# Exploring a minibinder's interface with a Rieske domain protein

The starting design is a helical minibinder of 89 residues that sits across strands and loops of a Rieske domain-containing protein from Aspergillaceae. Its structures and all effects on binding are a prediction model's presumably reasonable guesses, and none has been measured.

Target sequence: MNPFTRATAAWHLVGLASEFPSIDDDNRIVPRCKAFNIPKTNGAIEPVEDIDLPGELKDQVLVFKYKGKYHAIDHQCPHSSFPLSRGNLFDIEDFGIVLSAGLTCPKHGWSFDIFSGRADRGNYTLKVWEVQLRDSSAPESTDQEVWL

Starting design: NELEEAREKMRMLLLMLRGLSGSEYANGEILKEYRRRARKRMRELKREGKSSKENLIRVAREVLAEMARKYAHLASDPEEFKEKLRELQ

Structure prediction before any mutation:
């Protein structure tokens, strides 16, 4: 058996599943997303208190639920540095079948696939973060934990 | 794998055509033309007994690429659009 020790990913608890209502009806992410400052070293993730005044966007991640699926993306548009919390979500579909989803940054109208991070133009890539749902550590809770 | 790569290219072409021009109406008409042409070719595949999932995805991707080439001149930066399109080949 290979004794290789996997590098421990720095996972961060960002909240409970019930804290992330699904964005289904307005295709805007700001009122239903949360942003978090990711520490560069061993440290705690820190929530952004006011997403309309997010401060420095570098190393900031948006977490949201779109049509029942969790997503985490860099808050900063990789092309323009504009806050993607101001963007608009949409389905990427063909013949009525939803294949993926996208987000349009309002600054210059660039769109990104929020599963792959690929842009519709240029050669910029949006960083997409893995999200895990874990059973609650509290024995009485049926709410799941959302980890980044 | 080859099937998932073809699906990714199809998704990217759909994304590119959705915002091709500054006219939502024109972009919608391009996608309507895509669907019409793709349906025609898919029906031909079905009649020939060749309507496997792989073949349907290949046809969709090919027709999307044809639409992108046909209408690239409508992009705000047609040369950038064409370069992106070449990268998907």
């Amino acid at each position: 058996m290979n004794p290789f020790t996997r590098a421990t990913a720095a996972w961060h608890l960002v909240g409970l599943a019930s804290e992330f209502p699904s964005i289904d009806d307005d295709n805007r992410i700001v009122p239903r997303c949360k942003a978090f400052n990711i520490p560069k070293t061993n440290g705690a993730i820190e929530p952004v208190e006011d997403i309309d005044l997010p401060g420095e966007l570098k190393d900031q991640v948006l977490v949201f639920k779109y049509k029942g699926k969790y997503h985490a993306i860099d808050h900063q548009c990789p092309h323009s540095s504009f806050p993607l919390s101001r963007g608009n979500l949409f389905d990427i579909e063909d013949f009525g079948i939803v294949l993926s989803a996208g987000l349009t940054c309002p600054k210059h109208g660039w769109s990104f696939d929020i599963f792959s991070g690929r842009a519709d133009r240029g050669n910029y890539t949006l960083k997409v973060w893995e999200v895990q749902l874990r059973d609650s550590s509290a024995p009485e809770s049926t709410d799941q934990e959302v980890w980044l | 794998n080859e099937l998932e790569e073809a699906r990714e290219k199809m998704r990217m072409l759909l994304l590119m055509l959705r915002g091709l021009s500054g006219s939502e109406y024109a972009n919608g008409e391009i996608l309507k033309e895509y669907r019409r042409r793709a349906r025609k070719r898919m029906r031909e595949l079905k009649r020939e007994g060749k309507s496997s999932k792989e073949n349907l995805i290949r046809v969709a991707r090919e027709v999307l690429a044809e639409m992108a080439r046909k209408y690239a001149h409508l992009a705000s930066d047609p040369e950038e659009f064409k370069e992106k399109l070449r990268e998907l080949q």

Binder helix 1 lays Leu14, Leu15 and Arg18 against the strand surface around target Phe90 and Ile92. Helix 2 gathers Tyr34, Arg35, Ala38 and Arg39 around Phe95 in a target loop, with Tyr34 also hydrogen bonding to target Asp94. From helix 4, Glu80 and Lys84 bond to the backbone of another target loop, Arg118 to Gly122.

Each round makes substitutions in the best design so far, called the parent, and is compared with it.

## R35K, S76T and L88S

What happens when R35K in helix 2 joins S76T in a loop and L88S in helix 4? Predicted binding is about the same, and the parent stays. The binder sits differently, but Lys35 rests against target Phe95 as arginine did, suggesting that either long, positive side chain can serve. Ser76 and Leu88 only graze the target, and their replacements make no lasting contact.

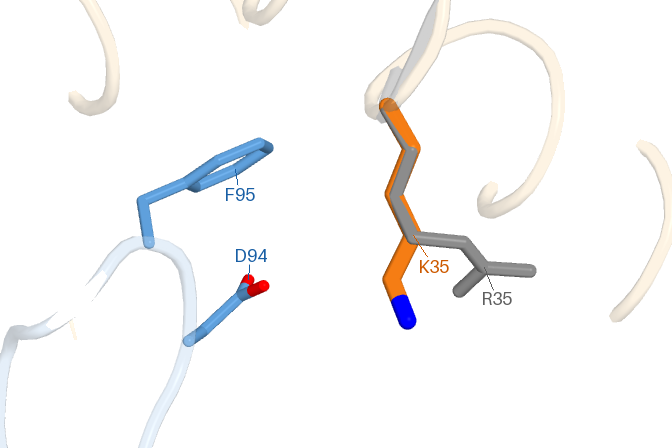
R35K near target Asp94 and Phe95, with the old binder laid onto the new pose, the old side chain gray, the new one orange and target residues blue. Here and below, any dashes link polar atoms that lie close in one sampled model; the text counts only contacts that most of the models share.

## R18V

How does R18V in helix 1 fare? The variant is a far poorer predicted binder. Arg18 lies against target Phe90 in the parent, whereas the valine variant cannot be placed reliably. A short, branched side chain probably cannot cover the ring as arginine does.

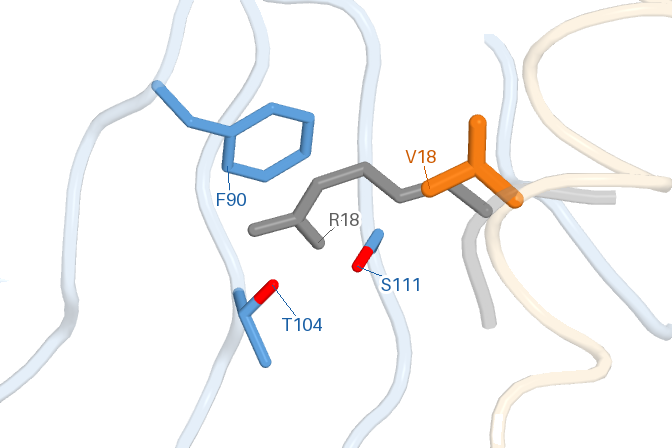
R18V overlaid on the parent's pose, with target Phe90, Thr104 and Ser111.

## L15R

What does L15R do in the same helix? It is expected to hurt badly. Leu15 nestles among target Phe90, Ile92, Ser111 and Asp120, and with arginine no convincing complex emerges. Although Asp120 offers an opposite charge, burying a long, charged group in this partly hydrophobic site is likely too costly.

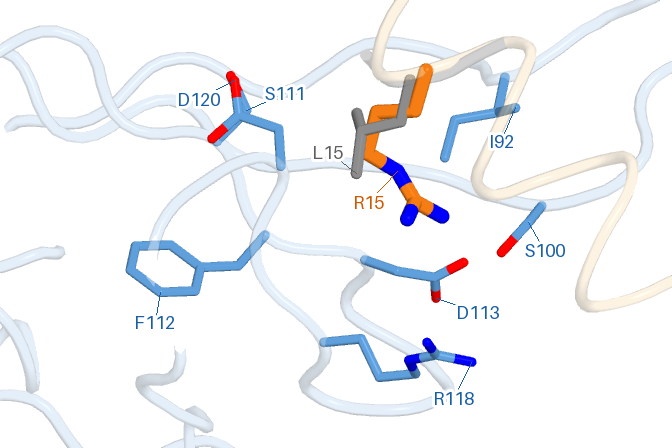
L15R overlaid on the parent's pose, with target residues including Ile92, Ser111 and Asp120.

## L15F

And if the substitution is L15F? Predicted binding is weaker. The binder shifts, and Phe15 meets target Asp113, Phe115 and Ser116 instead of leucine's partners. Hydrophobicity alone seems insufficient, perhaps because the rigid ring fits the original site poorly.

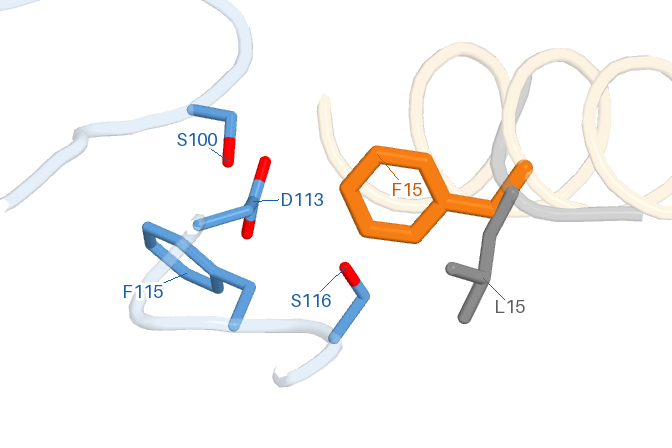
L15F near target Asp113, Phe115 and Ser116, with the old binder laid onto the new pose.

## L14A

What follows from L14A, one position earlier? Predicted binding is much weaker. Leu14 presses against target Ile92 and Asp94, while the alanine variant has no dependable placement. A lone methyl group presumably leaves too much of that surface uncovered.

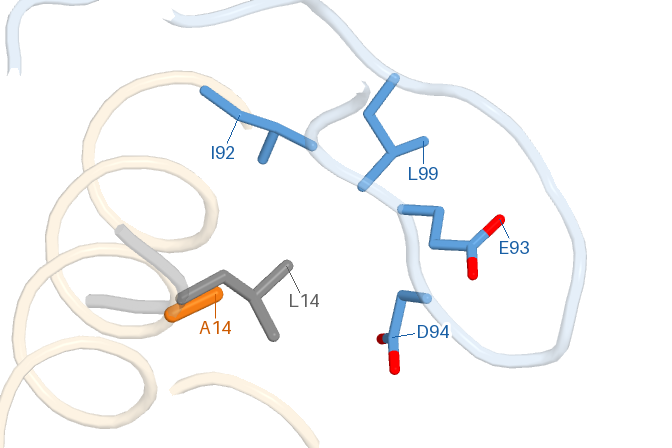
L14A overlaid on the parent's pose, with target Ile92, Glu93, Asp94 and Leu99.

## R35L

How does helix 2 respond to R35L? This substitution is expected to hurt greatly. Arg35 lies against target Phe95, but with leucine the binder's position becomes uncertain. Since lysine is tolerated in the first round, alongside other changes, this position may need length and positive charge, which would suit an aromatic ring with acidic neighbours.

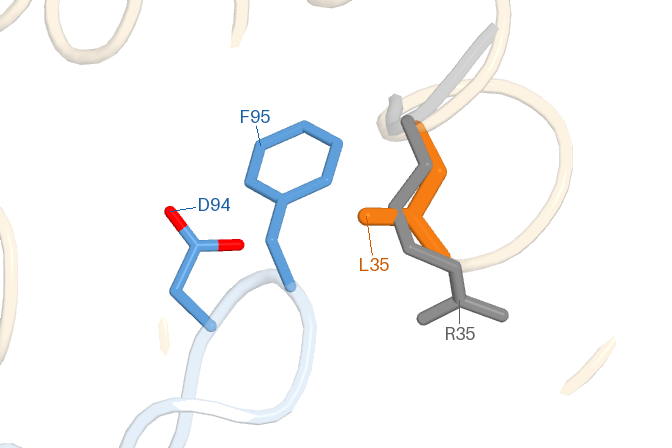
R35L overlaid on the parent's pose, with target Asp94 and Phe95.

## R18I

Where does R18I leave the design? It becomes a much poorer predicted binder. Arginine's contact with target Phe90 gives way to an unresolved arrangement. Isoleucine and valine both branch near the backbone and lack arginine's reach and charge, so they may share the same drawback.

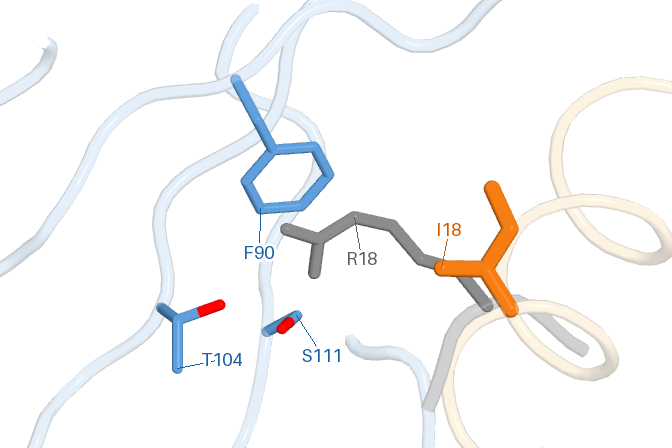
R18I overlaid on the parent's pose, with target Phe90, Thr104 and Ser111.

## L15W

What comes of L15W in helix 1? Predicted binding is far weaker. The binder settles differently, with Trp15 against target Phe4, Phe115 and Ser116 in place of leucine's site by Phe90 and Ile92. Both aromatic replacements move the binder, suggesting that the site is sized for leucine.

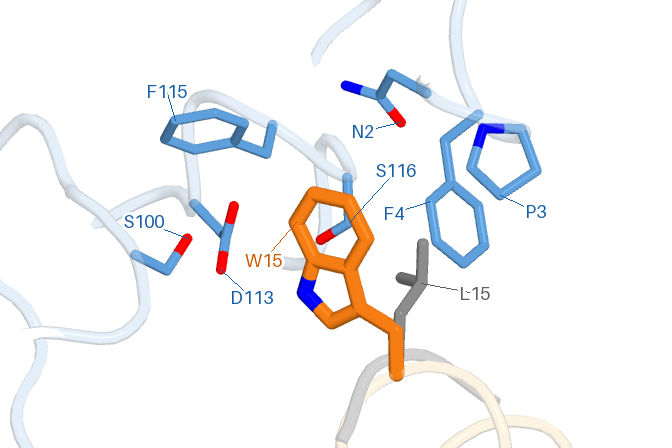
L15W near target Phe4, Phe115 and Ser116, with the old binder laid onto the new pose.

## M10I

What is the effect of M10I, earlier in helix 1? The variant is a better predicted binder and becomes the parent. Met10 only brushes target Asp94 and Leu99, and Ile10 brushes just Asp94. Elsewhere, binder Glu8 gains packing against target Arg118. These small differences do not clearly explain the result.

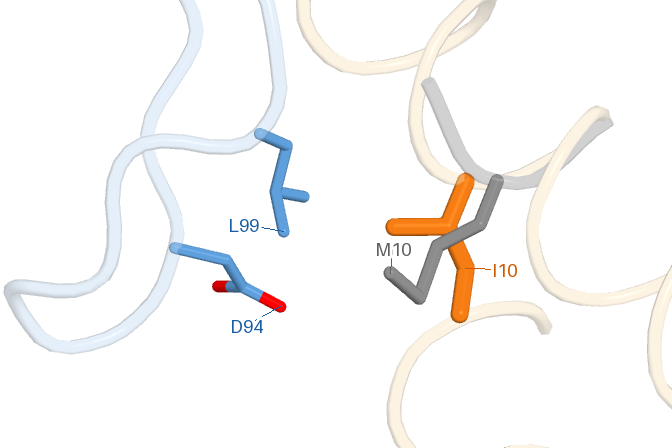
M10I with target Asp94 and Leu99.

## A6I, R11K and K84R

How do A6I and R11K in helix 1 combine with K84R in helix 4? Predicted binding is stronger, and all three are carried forward. Position 6 stays out of steady contact, and Lys11 keeps arginine's contact with target Leu99.

In the parent, Lys84 bonds to the backbone of target Ala119 and lies against Asp120 and Arg121, close to the like charge of Arg118. Arg84 stays against Arg121 and bonds to the backbones of Ala119, Asp120 and Gly122, as its broad guanidinium group can donate hydrogen bonds in several directions.

Binder Arg18 also gains a hydrogen bond to target Thr104, and binder Glu80 one to the Gly122 backbone. Meanwhile, binder Glu8 loses its packing against target Arg118, and binder Asp77 loses contact with target Trp110 and Arg121. Arg84 is a plausible contributor, but the round isolates no single substitution.

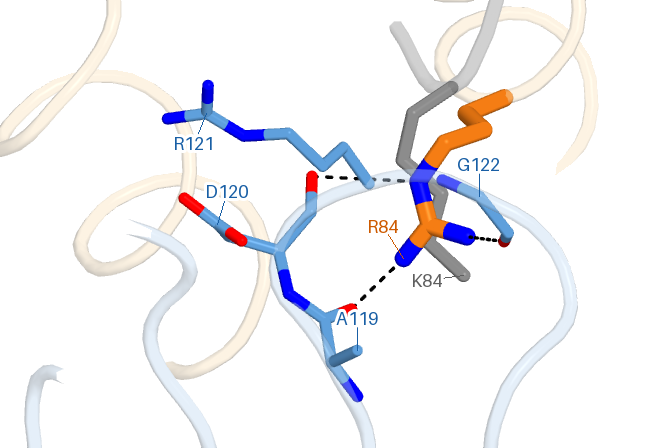
K84R with target Ala119, Asp120, Arg121 and Gly122.

## A60H

What does A60H do in helix 3? It is expected to help, and this variant becomes the parent. Ala60 scarcely reaches target Asp94, whereas His60 hydrogen bonds to it and leans against target Phe95. A ring with polar nitrogens seems well matched to these adjacent acidic and aromatic residues.

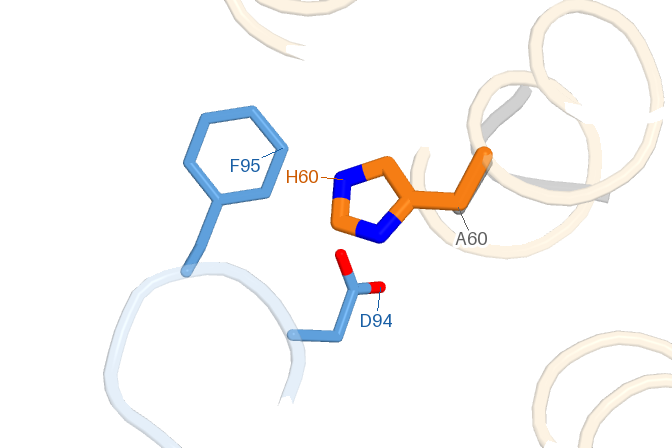
A60H with target Asp94 and Phe95.

## I10N, M12Q and R18Y

What if helix 1 takes I10N, M12Q and R18Y together? The result is a far poorer predicted binder, so the parent stays. Asn10 gives up isoleucine's light touch on target Asp94 and Leu99. Met12 lies against target Arg118 and Ala119, while Gln12 keeps the former contact and bonds to the latter's backbone.

Tyr18 retains target Phe90, adds Ile92 and trades the Thr104 hydrogen bond for one to the Asp91 backbone. Binder Arg84 loses its bonds to target Ala119 and Asp120. The losses may outweigh the new contacts, though no single substitution can be blamed.

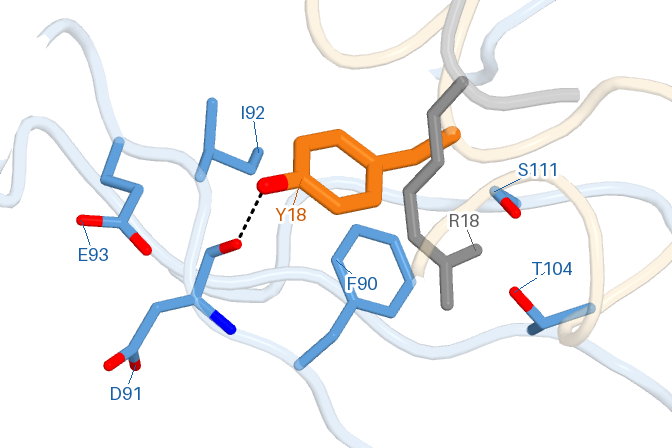
R18Y with target residues including Phe90, Asp91, Ile92 and Thr104.

## A38I

How does A38I in helix 2 turn out? Predicted binding is much weaker. Both side chains touch target Phe95, but with isoleucine, binder Met42 loses that ring and binder Gly19 loses its backbone bond to target Arg121. New contacts appear, including a salt bridge from binder Arg35 to target Glu93, yet the extra bulk probably disturbs a close fit.

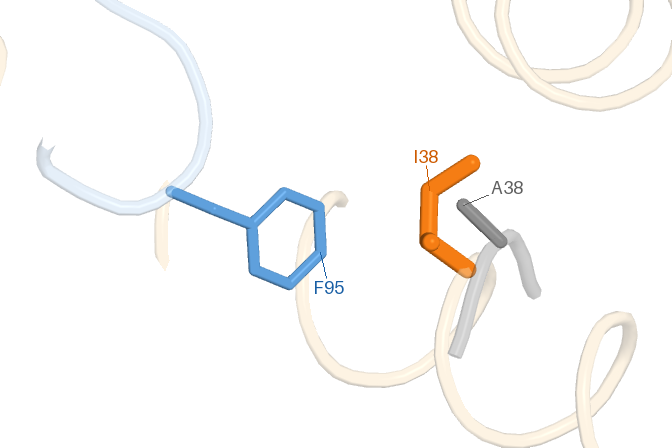
A38I with target Phe95.

## L14K

What happens when L14K puts a charge into helix 1? It is expected to hurt severely. Lys14 keeps leucine's contacts with target Ile92 and Asp94, adding a salt bridge to Asp94 and a bond to the Glu93 backbone. However, binder Leu15 loses target Ile92, and binder Met16 loses target Asp120. Together with L14A, this suggests that a substantial hydrophobic side chain matters more here than a charge pair.

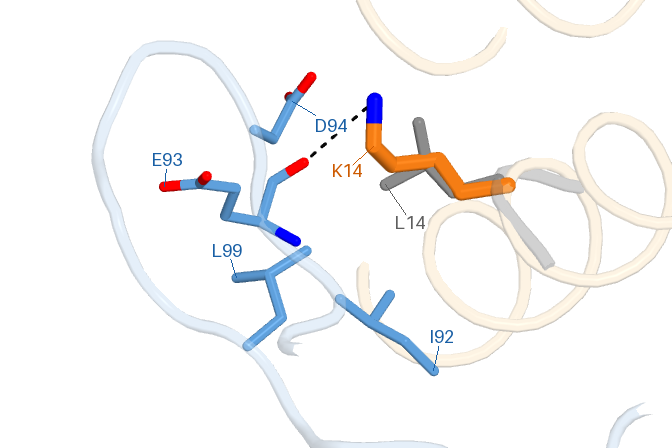
L14K with target Ile92, Glu93, Asp94 and Leu99.

## V59M, H60A and H73N

What do V59M, H60A and H73N do in helix 3? They make a poorer predicted binder. Positions 59 and 73 have no lasting target contact before or after. Returning to Ala60 removes the hydrogen bond to target Asp94 and the contact with Phe95, although binder Arg35 gains a salt bridge to target Glu93. Given the result of A60H alone, losing histidine is the likeliest cause.

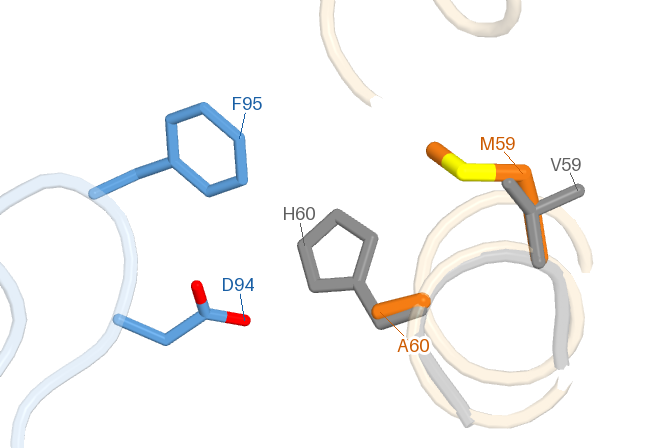
H60A and V59M with target Asp94 and Phe95.

## M42W

How does the design take M42W in helix 2? Predicted binding is far weaker. Met42 rests against target Phe95, and the tryptophan variant yields no trustworthy placement. A large, rigid ring may crowd a space that flexible methionine can adapt to.

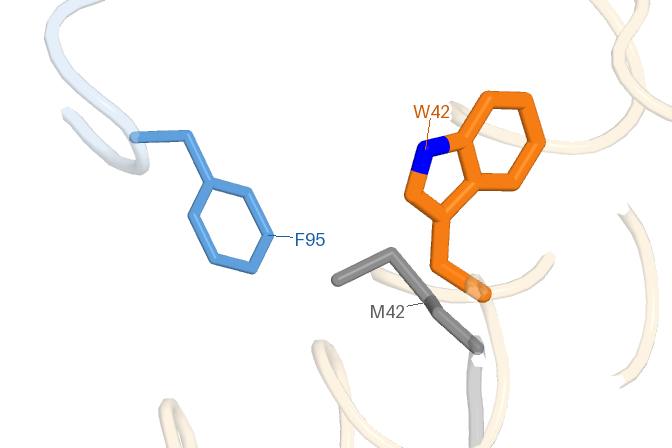
M42W with target Phe95.

## R18I in the current parent

What does R18I do in this parent's helix 1? It is again expected to hurt greatly. Arg18 now both covers target Phe90 and hydrogen bonds to Thr104, and the isoleucine variant cannot be positioned with confidence. The preference for arginine appears to persist across both backgrounds.

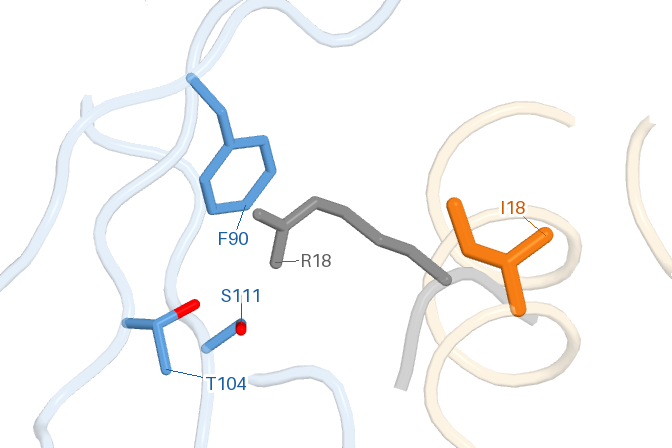
R18I laid onto the current parent's pose, with target Phe90, Thr104 and Ser111.

## H60R, V63T and S76D

What results from H60R and V63T in helix 3, with S76D in a loop? Predicted binding is essentially unchanged, and the parent is kept. Arg60 replaces histidine's hydrogen bond to target Asp94 with a salt bridge and still touches Phe95. Position 63 stays out of steady contact, while Asp76 forms a salt bridge with target Arg121, which serine only grazes.

Binder Leu14, Leu15 and Met16 lose packing against target Asp94, Ile92 and Asp120, respectively, while binder Arg7 and Ile10 gain some. The gains and losses may simply cancel.

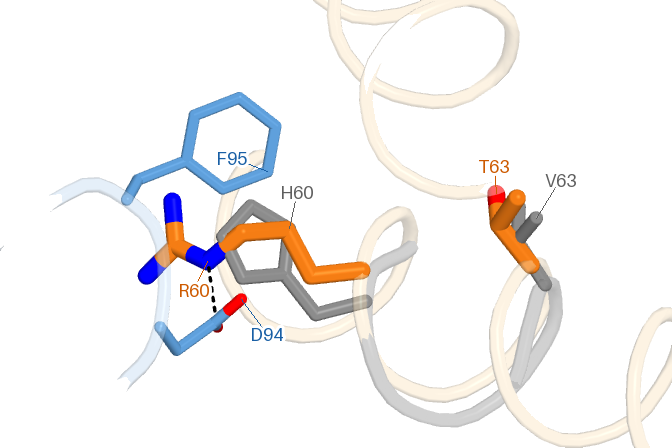
H60R and V63T with target Asp94 and Phe95.

## The resulting design

The best design carries A6I, M10I, R11K, A60H and K84R. It is a far better predicted binder than the start, and its interface is modelled with confidence.

Final sequence: NELEEIREKIKMLLLMLRGLSGSEYANGEILKEYRRRARKRMRELKREGKSSKENLIRVHREVLAEMARKYAHLASDPEEFKERLRELQ

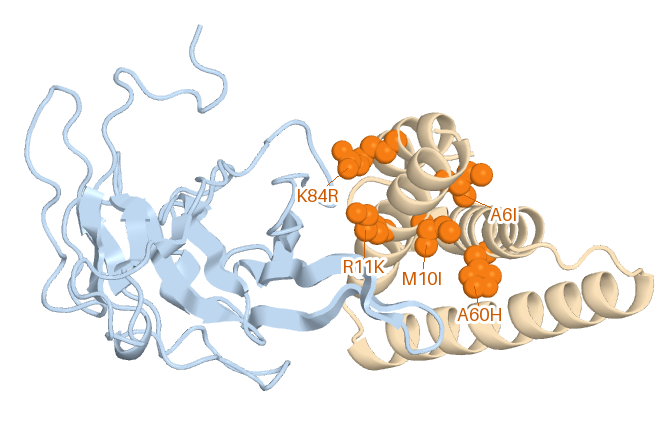
The final complex, with the target pale blue, the binder pale orange and side chains that differ from the start as orange spheres.

## What this target wants from a binder

On the strands around target Phe90 and Ile92, the predictions favor leucine at binder positions 14 and 15. They also favor Arg18, which combines packing against Phe90 with a hydrogen bond to target Thr104.

Around target Asp94 and Phe95, they favor a close fit from the binder's small Ala38, flexible Met42 and a long, positive side chain at 35. Position 60 appears to suit a residue that both bonds to the acid and touches the ring, such as histidine or possibly arginine. Binder Tyr34 makes similar contacts but is never varied.

At the target loop from Arg118 to Gly122, the favored design bonds to the backbone through binder Glu80 and Arg84, with Met12 and Met16 packing alongside. Arg84's own contribution remains untested.

The predictions disfavor positive charge at binder positions 14 and 15, alanine at 14, aromatic rings at 15, short branched residues at 18, leucine at 35 and extra bulk at 38 or 42. They give little reason to add a salt bridge or hydrogen bond at the expense of the existing packing.